# Side-chain edits in a nanobody designed against a Cohnella HPr protein

The target was an HPr family phosphocarrier protein from an unclassified Cohnella.

Target sequence: MQNQFVIQNLLGLHVRPAKAIVASASQFNCAIHLEKGGARFSAKSLIGVLSAGIKFGDTVTLIAEGEGEAEAMKTIGDLLASPIEENPAKKVQQP

Starting nanobody, numbered sequentially along the chain: QVQLQESGGGLVQAGGSLRLSCAASGNTSIINFTGWYRQAPGKEREFVAGIGREITRYADSVKGRFTISRDNAKNTVYLQMNSLKPEDTAVYYCAAYKRGINQLYWGQGTQVTVSS

Folding the sequences together gives this model.
């Protein structure tokens, strides 16, 4: 199963959102990949996700194949489309 | 549910300018990102410029020459293209994205041809 998403993270898939995607994807047994510009990257590999060079506004295809693919598609898709923010003011205000 | 119509393409001399328009109709209330993409013959579609609610991004090849803007009253996003080069020749597509339901809508494209 596959679907296309527009990356809404303002700084792209840098280390923090890449870690969140990898952690979530690793909870599923199915194969999970991101595809951009004909190149495919494992969503379970931090180096793979970071090397994809995915930035705000890029379109990516999420591919989930195997058991639990529908739940993986929804869970990882929501992360790809989410503006995962790093807000220094919120960090300072959270004890 | 969203229809996108690009306009403003055409033939222009190198160094010239064009302004593309992407008019959205239908259920436009939750569009949170609109982008311009282009595809030259034999190449993959590539990102050109995008506008979200609070941020814009440009591809490196168009920075300083292209400006994306939005008129919410008209449900229209513009791409002002200045200092055009022959390598800007492509079909230009707009796309609108509804993040909450993960739906991506594409326009039909408008041809831009830059001659030397």
């Amino acid at each position: 199963m596959q679907n296309q998403f527009v990356i809404q993270n303002l700084l792209g898939l840098h280390v923090r959102p890449a870690k969140a995607i990898v952690a979530s994807a690793s909870q599923f047994n199915c194969a999970i990949h991101l595809e951009k510009g004909g190149a495919r990257f494992s969503a379970k590999s931090l180096i793979g996700v970071l090397s994809a060079g995915i930035k705000f506004g890029d379109t990516v295809t999420l591919i989930a194949e195997g058991e639990g693919e529908a739940e993986a598609m929804k869970t990882i898709g929501d992360l790809l489309a989410s503006p995962i923010e790093e807000n220094p003011a919120k960090k300072v205000q959270q004890p | 549910q969203v229809q996108l119509q690009e306009s403003g393409g055409g033939l222009v001399q190198a160094g010239g300018s064009l302004r593309l328009s992407c008019a959205a109709s239908g259920n436009t209330s939750i569009i949170n990102f609109t982008g311009w993409y282009r595809q030259a013959p034999g190449k993959e579609r590539e990102f050109v410029a995008g506008i979200g609610r609070e941020i814009t991004r440009y591809a490196d090849s168009v920075k300083g020459r292209f400006t994306i803007s939005r008129d919410n009253a008209k449900n229209t996003v513009y791409l002002q293209m200045n200092s055009l080069k022959p390598e800007d020749t492509a079909v230009y597509y707009c796309a609108a994205y509804k993040r909450g339901i993960n739906q991506l809508y594409w326009g039909q494209g408008t041809q831009v041809t830059v001659s030397s």

All structures and binding effects here were computed, and none was measured experimentally.

## The CDR3 side of the interface

The first mutant combined N32S in CDR1 with Y97F in CDR3 and was predicted to come out ahead of the starting design. Serine kept the hydrogen bond that asparagine had made to target Q8. Phenylalanine, like tyrosine, lay against target F5, V6 and A81, a nonpolar patch suited to an aromatic ring, but no longer reached Q8. Elsewhere, binder R99 also lost contact with Q8, and binder N102 gained a backbone hydrogen bond with target N3. Neither edit could be credited separately, and both entered the baseline, the best design so far.

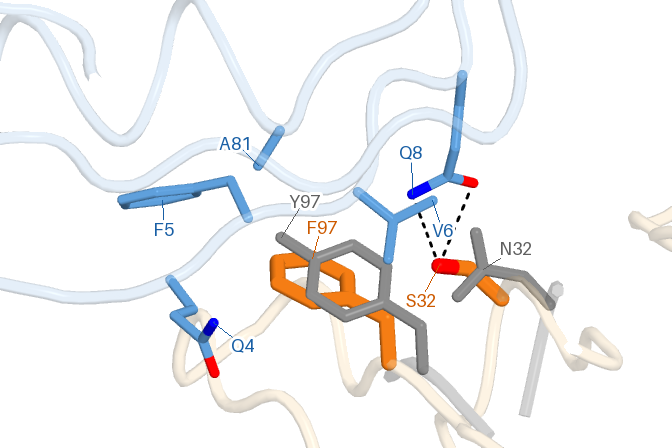
Y97F and N32S near target Q4, F5, V6, Q8 and A81, with old side chains gray, new ones orange and target residues blue. Dashes in these pictures mark polar contacts in a single prediction; a bond that most other predictions lack is treated as absent in the text.

The N102S mutant's predicted engagement with the target faded sharply. In the baseline, this CDR3 asparagine rested on target F5 and hydrogen-bonded to D78, in addition to its backbone bond with N3. No reliable complex emerged with serine, which may have been too short to reach both F5 and D78.

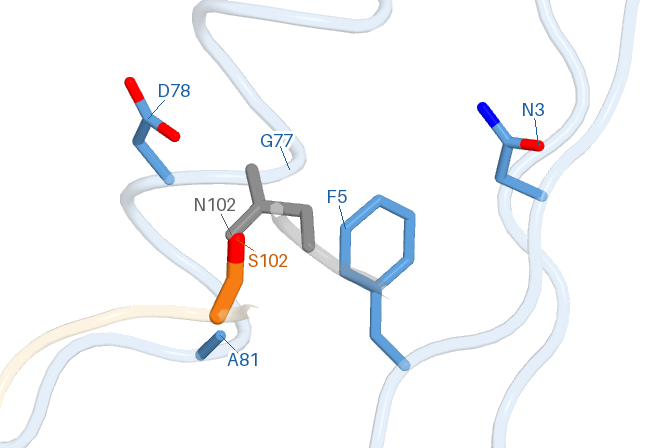
N102S beside target N3, F5, G77, D78 and A81.

Introduced into CDR3, L104I severely compromised the predicted affinity. Leucine had covered Q4 and V6 on a target strand, whereas the mutant could not be placed with confidence. Isoleucine is equally hydrophobic but branches nearer the backbone, so shape appeared to matter here.

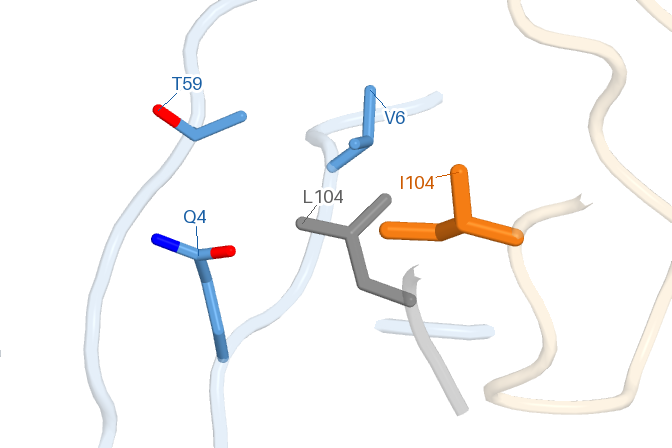
L104I beside target Q4, V6 and T59.

R99K, also in CDR3, was in short predicted to be much worse. Arginine had leaned on target A81 and P83, and the lysine mutant had no dependable binding mode. Retaining the positive charge was apparently insufficient.

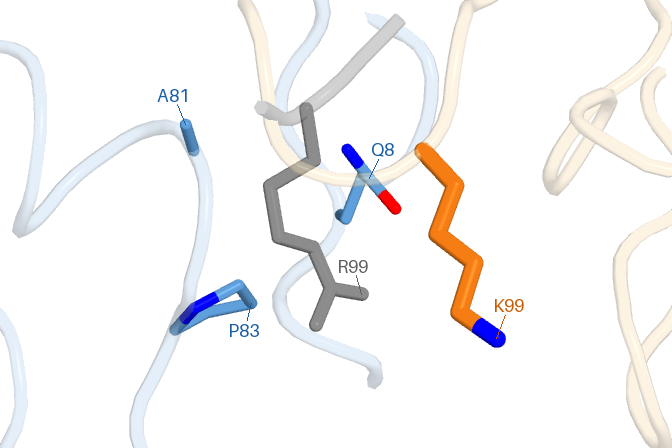
R99K near target Q8, A81 and P83.

Following R57L in CDR2 together with F97I, the modelled complex was far less stable. Binder R57 had touched target L10 and F56, while F97 had covered F5, V6 and A81. The mutant's position was too uncertain to interpret, and the loss could not be assigned to either edit alone.

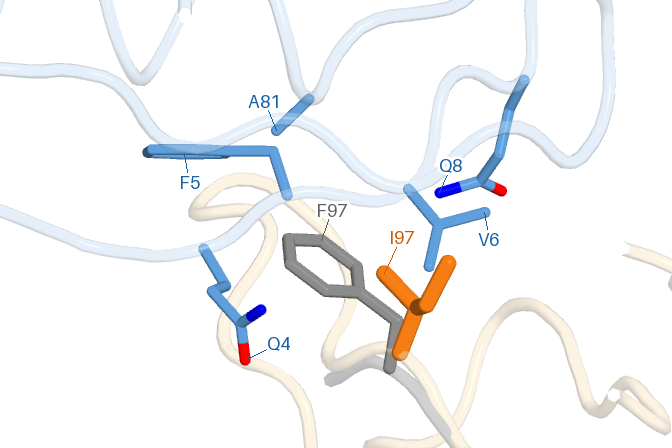
F97I laid onto the earlier design's pose, with target Q4, F5, V6, Q8 and A81.

N102D was predicted to fall far behind the baseline and gave no trustworthy pose. Aspartate is about the size of asparagine, but it cannot donate a side-chain hydrogen bond and would bring a negative charge close to target D78. Together with the serine result, this suggested a need for both the reach and the neutral amide of asparagine.

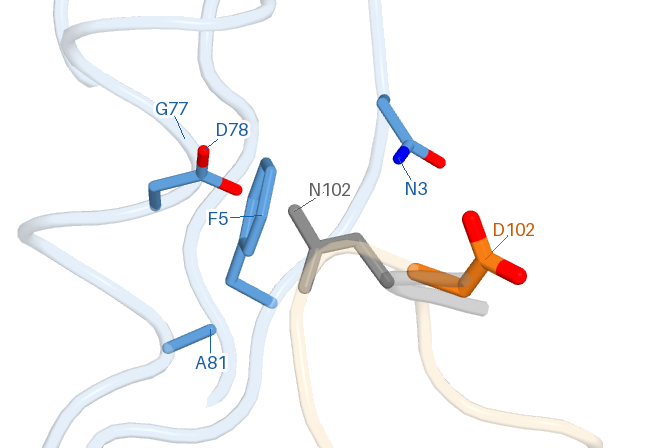
N102D laid onto the earlier design's pose, with target N3, F5, G77, D78 and A81.

## CDR2 and the margins of the interface

With T56A in the binder's CDR2, predicted engagement intensified greatly. Neither threonine nor alanine made persistent contact with the target, so the contacts did not explain the gain. An effect on the loop's conformation was possible, given that its neighbours I55 and R57 belonged to the interface. The edit was carried into the baseline.

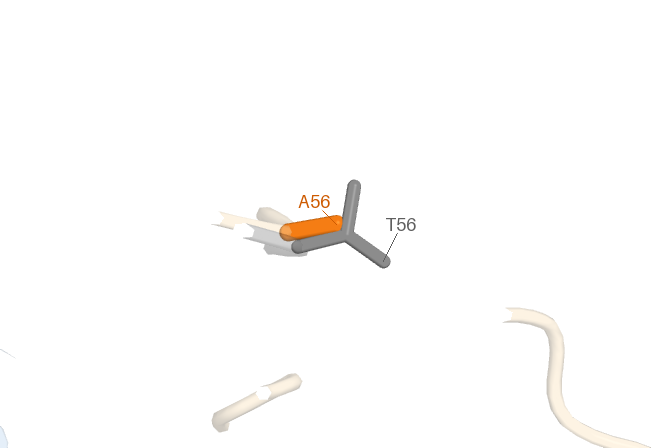
T56A, with no target residue close enough to be drawn.

Introduced into the same loop, E54G roughly conserved the predicted affinity. Neither residue touched the target consistently, although the pose shifted and binder L104 lost its contact with target V6. The glutamate seemed dispensable, but its removal offered no advantage and was not retained.

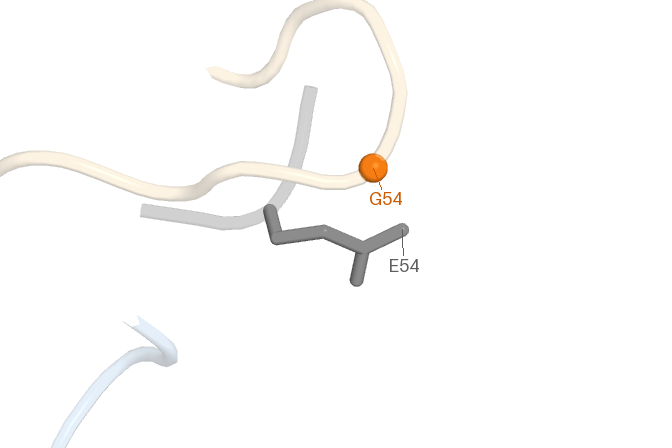
E54G, with no target residue near enough to be shown.

The computed verdict on R53P in CDR2, combined with L104N, was much worse. Binder R53 had made no lasting target contact, while L104 had lain over target Q4 and V6. No convincing complex formed in the model. Proline may have constrained the loop, or asparagine may have left V6 without a nonpolar partner, but the paired edits could not distinguish these causes.

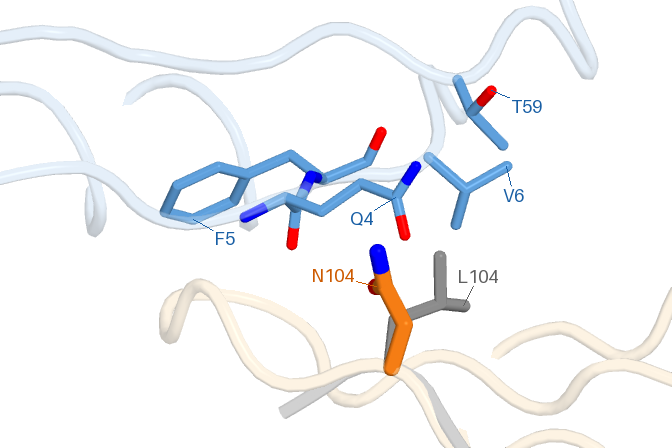
L104N laid onto the earlier design's pose, with target Q4, F5, V6 and T59.

Following R99Q, the complex was predicted to be about equally stable. Glutamine exchanged the arginine's contact with target A81 for a hydrogen bond to S82. A positive charge therefore seemed unnecessary. Arginine and glutamine both end in flat hydrogen-bonding groups, which lysine lacks, and this might explain the pattern. The baseline kept arginine.

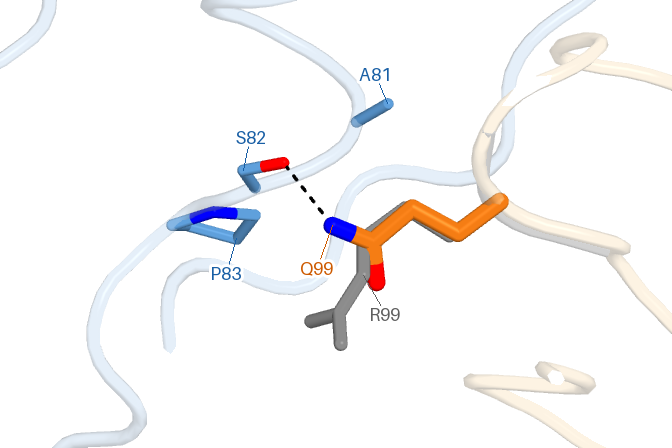
R99Q beside target A81, S82 and P83.

## The aromatic contacts and CDR1

F97H was predicted to finish well behind the baseline. Phenylalanine's contacts with target F5, V6 and A81 gave way to an unresolved binding mode. Histidine is also aromatic, but its smaller, more polar ring probably matched this hydrophobic patch poorly.

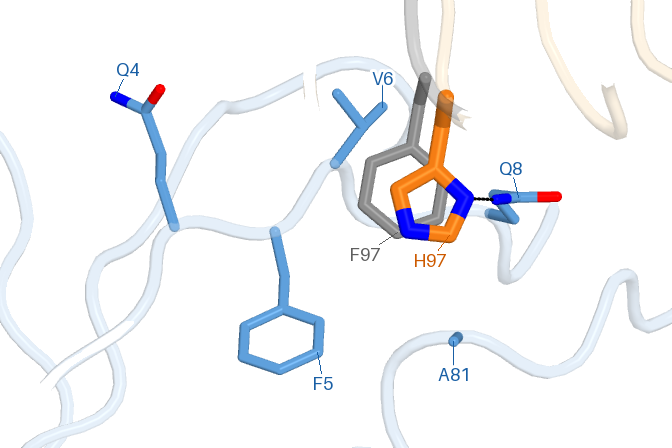
F97H near target Q4, F5, V6, Q8 and A81.

The F33M mutant's engagement was predicted to weaken greatly. This CDR1 phenylalanine had spanned target V6, Q8, F56 and G57, linking two segments of the target chain. With methionine the nanobody found no well-defined position, perhaps because a flexible chain could not replace a broad, rigid ring.

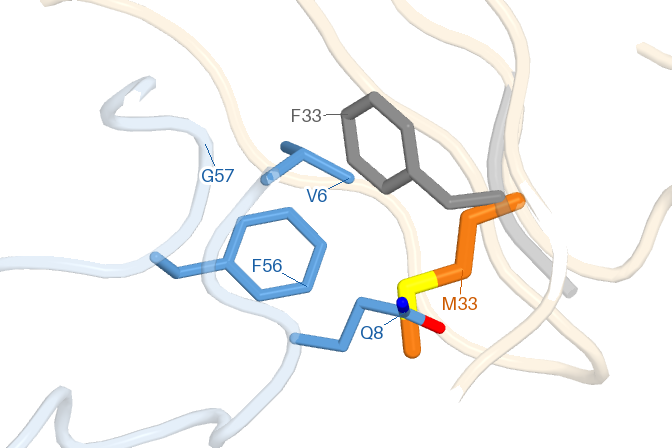
F33M laid onto the earlier design's pose, with target V6, Q8, F56 and G57.

Placed at the same position, F33I also heavily compromised the predicted affinity, and its pose was similarly uncertain. Two different aliphatic residues had now fallen short, suggesting that the surface between target V6 and F56 called for an aromatic face as well as hydrophobicity.

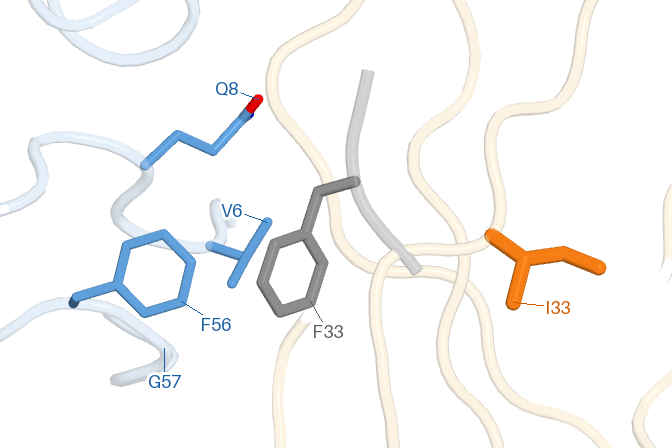
F33I laid onto the earlier design's pose, with target V6, Q8, F56 and G57.

F97V could be summed up as far worse in the prediction, with no credible docking arrangement. Valine was presumably too small to cover target F5, V6 and A81 together. Among the residues tried at binder position 97, only tyrosine and phenylalanine, with their six-membered rings, had accompanied a defined interface.

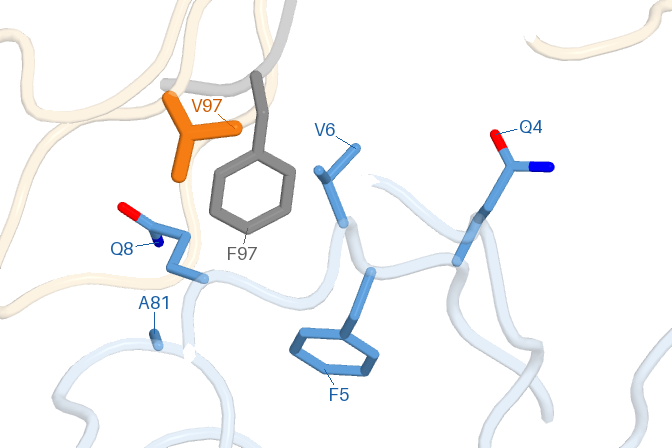
F97V near target Q4, F5, V6, Q8 and A81.

Following S32F, the predicted complex was much less stable and its geometry unreliable. Serine, like the original asparagine, had hydrogen-bonded to target Q8. A phenylalanine side chain cannot make that bond and may also have crowded the site, which appeared to prefer a compact polar residue.

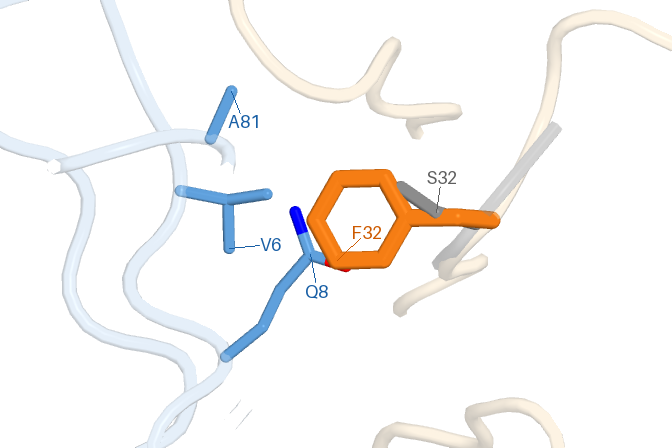
S32F laid onto the earlier design's pose, with target V6, Q8 and A81.

## The surfaces around target F56 and V6

R57L on its own was predicted to come out behind the baseline. Arginine at this stage touched only target F56, whereas leucine touched both L10 and F56, so the contacts did not account for the decline. The loss was milder than when R57L had been paired with F97I, which implicated F97I in that result, although the baseline had since changed.

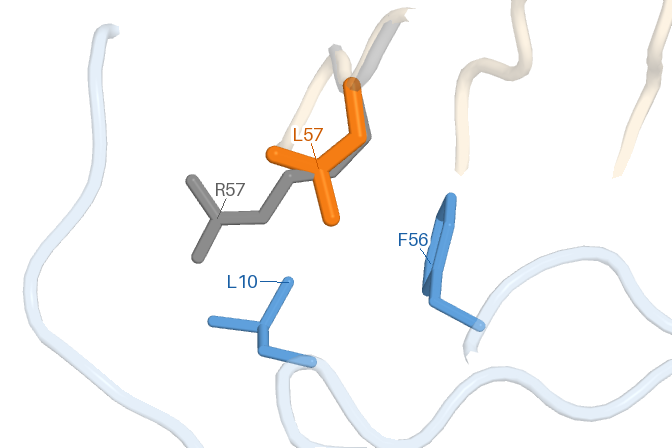
R57L near target L10 and F56, with the old binder laid onto the new pose.

The R57M mutant's predicted engagement remained about steady. Methionine reached target L10 and F56, just as leucine had. Since it matched arginine without carrying a charge, a long, unbranched side chain may have been what suited the surface of F56. The edit was not adopted.

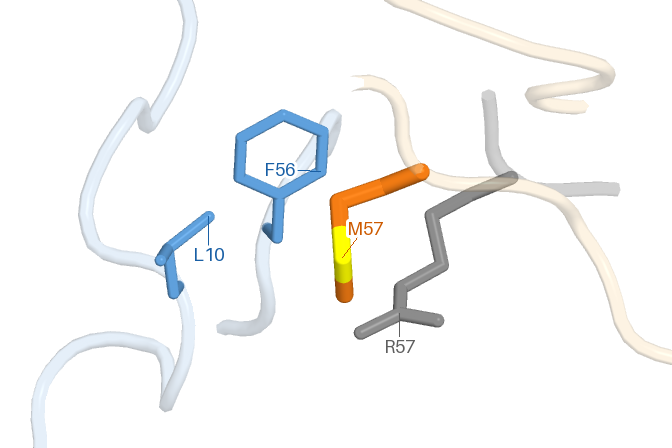
R57M beside target L10 and F56.

Introduced into the binder, L104Q sharply reduced the predicted affinity and left no dependable pose. A polar amide was probably a poor substitute for leucine against target V6, even with Q4 nearby. Taken with the isoleucine and asparagine mutants, this suggested that the site needed both the nonpolar character and the shape of leucine.

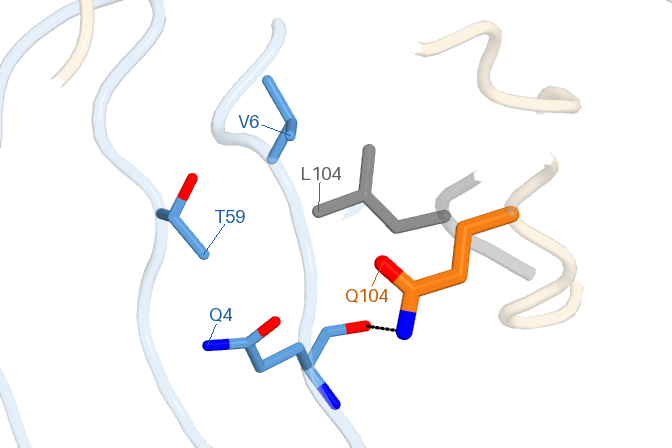
L104Q beside target Q4, V6 and T59.

G52V in CDR2 was, in a word, better by prediction. Glycine had only grazed target F56, whereas valine settled against both F56 and Q8. The added side chain probably filled vacant space next to the target's aromatic ring, and the edit joined the baseline.

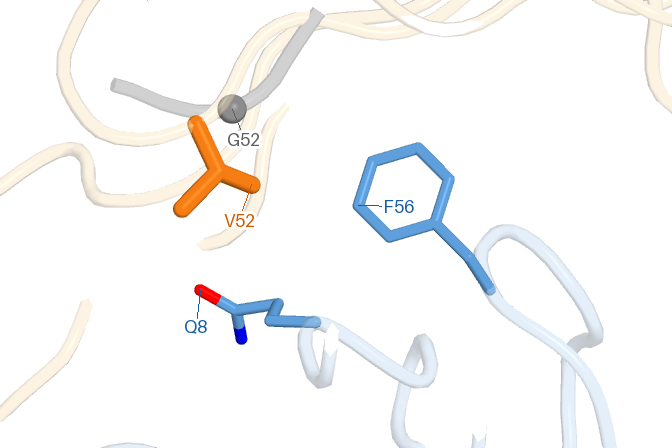
G52V beside target Q8 and F56.

## What the target wanted from a binder

The best design overall carried N32S, G52V, T56A and Y97F. It had a confidently modelled interface and was predicted to bind far better than the starting nanobody.

Final sequence: QVQLQESGGGLVQAGGSLRLSCAASGNTSIISFTGWYRQAPGKEREFVAGIVREIARYADSVKGRFTISRDNAKNTVYLQMNSLKPEDTAVYYCAAFKRGINQLYWGQGTQVTVSS

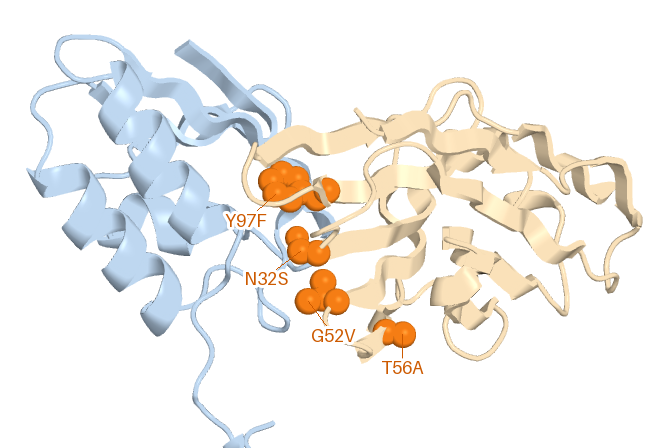
The whole final complex, with the target pale blue, the binder pale orange and the side chains that differ from the start as orange spheres.

The predictions favored two aromatic anchors on the binder: F33 against target V6, Q8 and F56, and F97 against target F5, V6 and A81. Around them, they favored leucine at 104 over target Q4 and V6, asparagine at 102 as a partner for target F5 and D78, and a small polar residue at 32 to hydrogen-bond with target Q8. In CDR2, valine at 52 was preferred to glycine beside target F56, and alanine at 56 brought a large predicted gain without any steady contact.

Binder position 57 accepted arginine or methionine, and position 99 arginine or glutamine, so neither appeared to require a charge. Other contacts came from residues that were never varied: I55 on target L10, and the framework residues Y37, F47 and W106 across target Q4, F56, G57 and T59.

The predictions argued against aliphatic replacements for either anchor, histidine at 97, a bulky ring at 32, serine or aspartate at 102, isoleucine or an amide at 104, lysine at 99 and leucine at 57. Several of these edits would ordinarily count as conservative, but on this target's modelled surface, chemical similarity without the matching shape and hydrogen bonding was often not enough.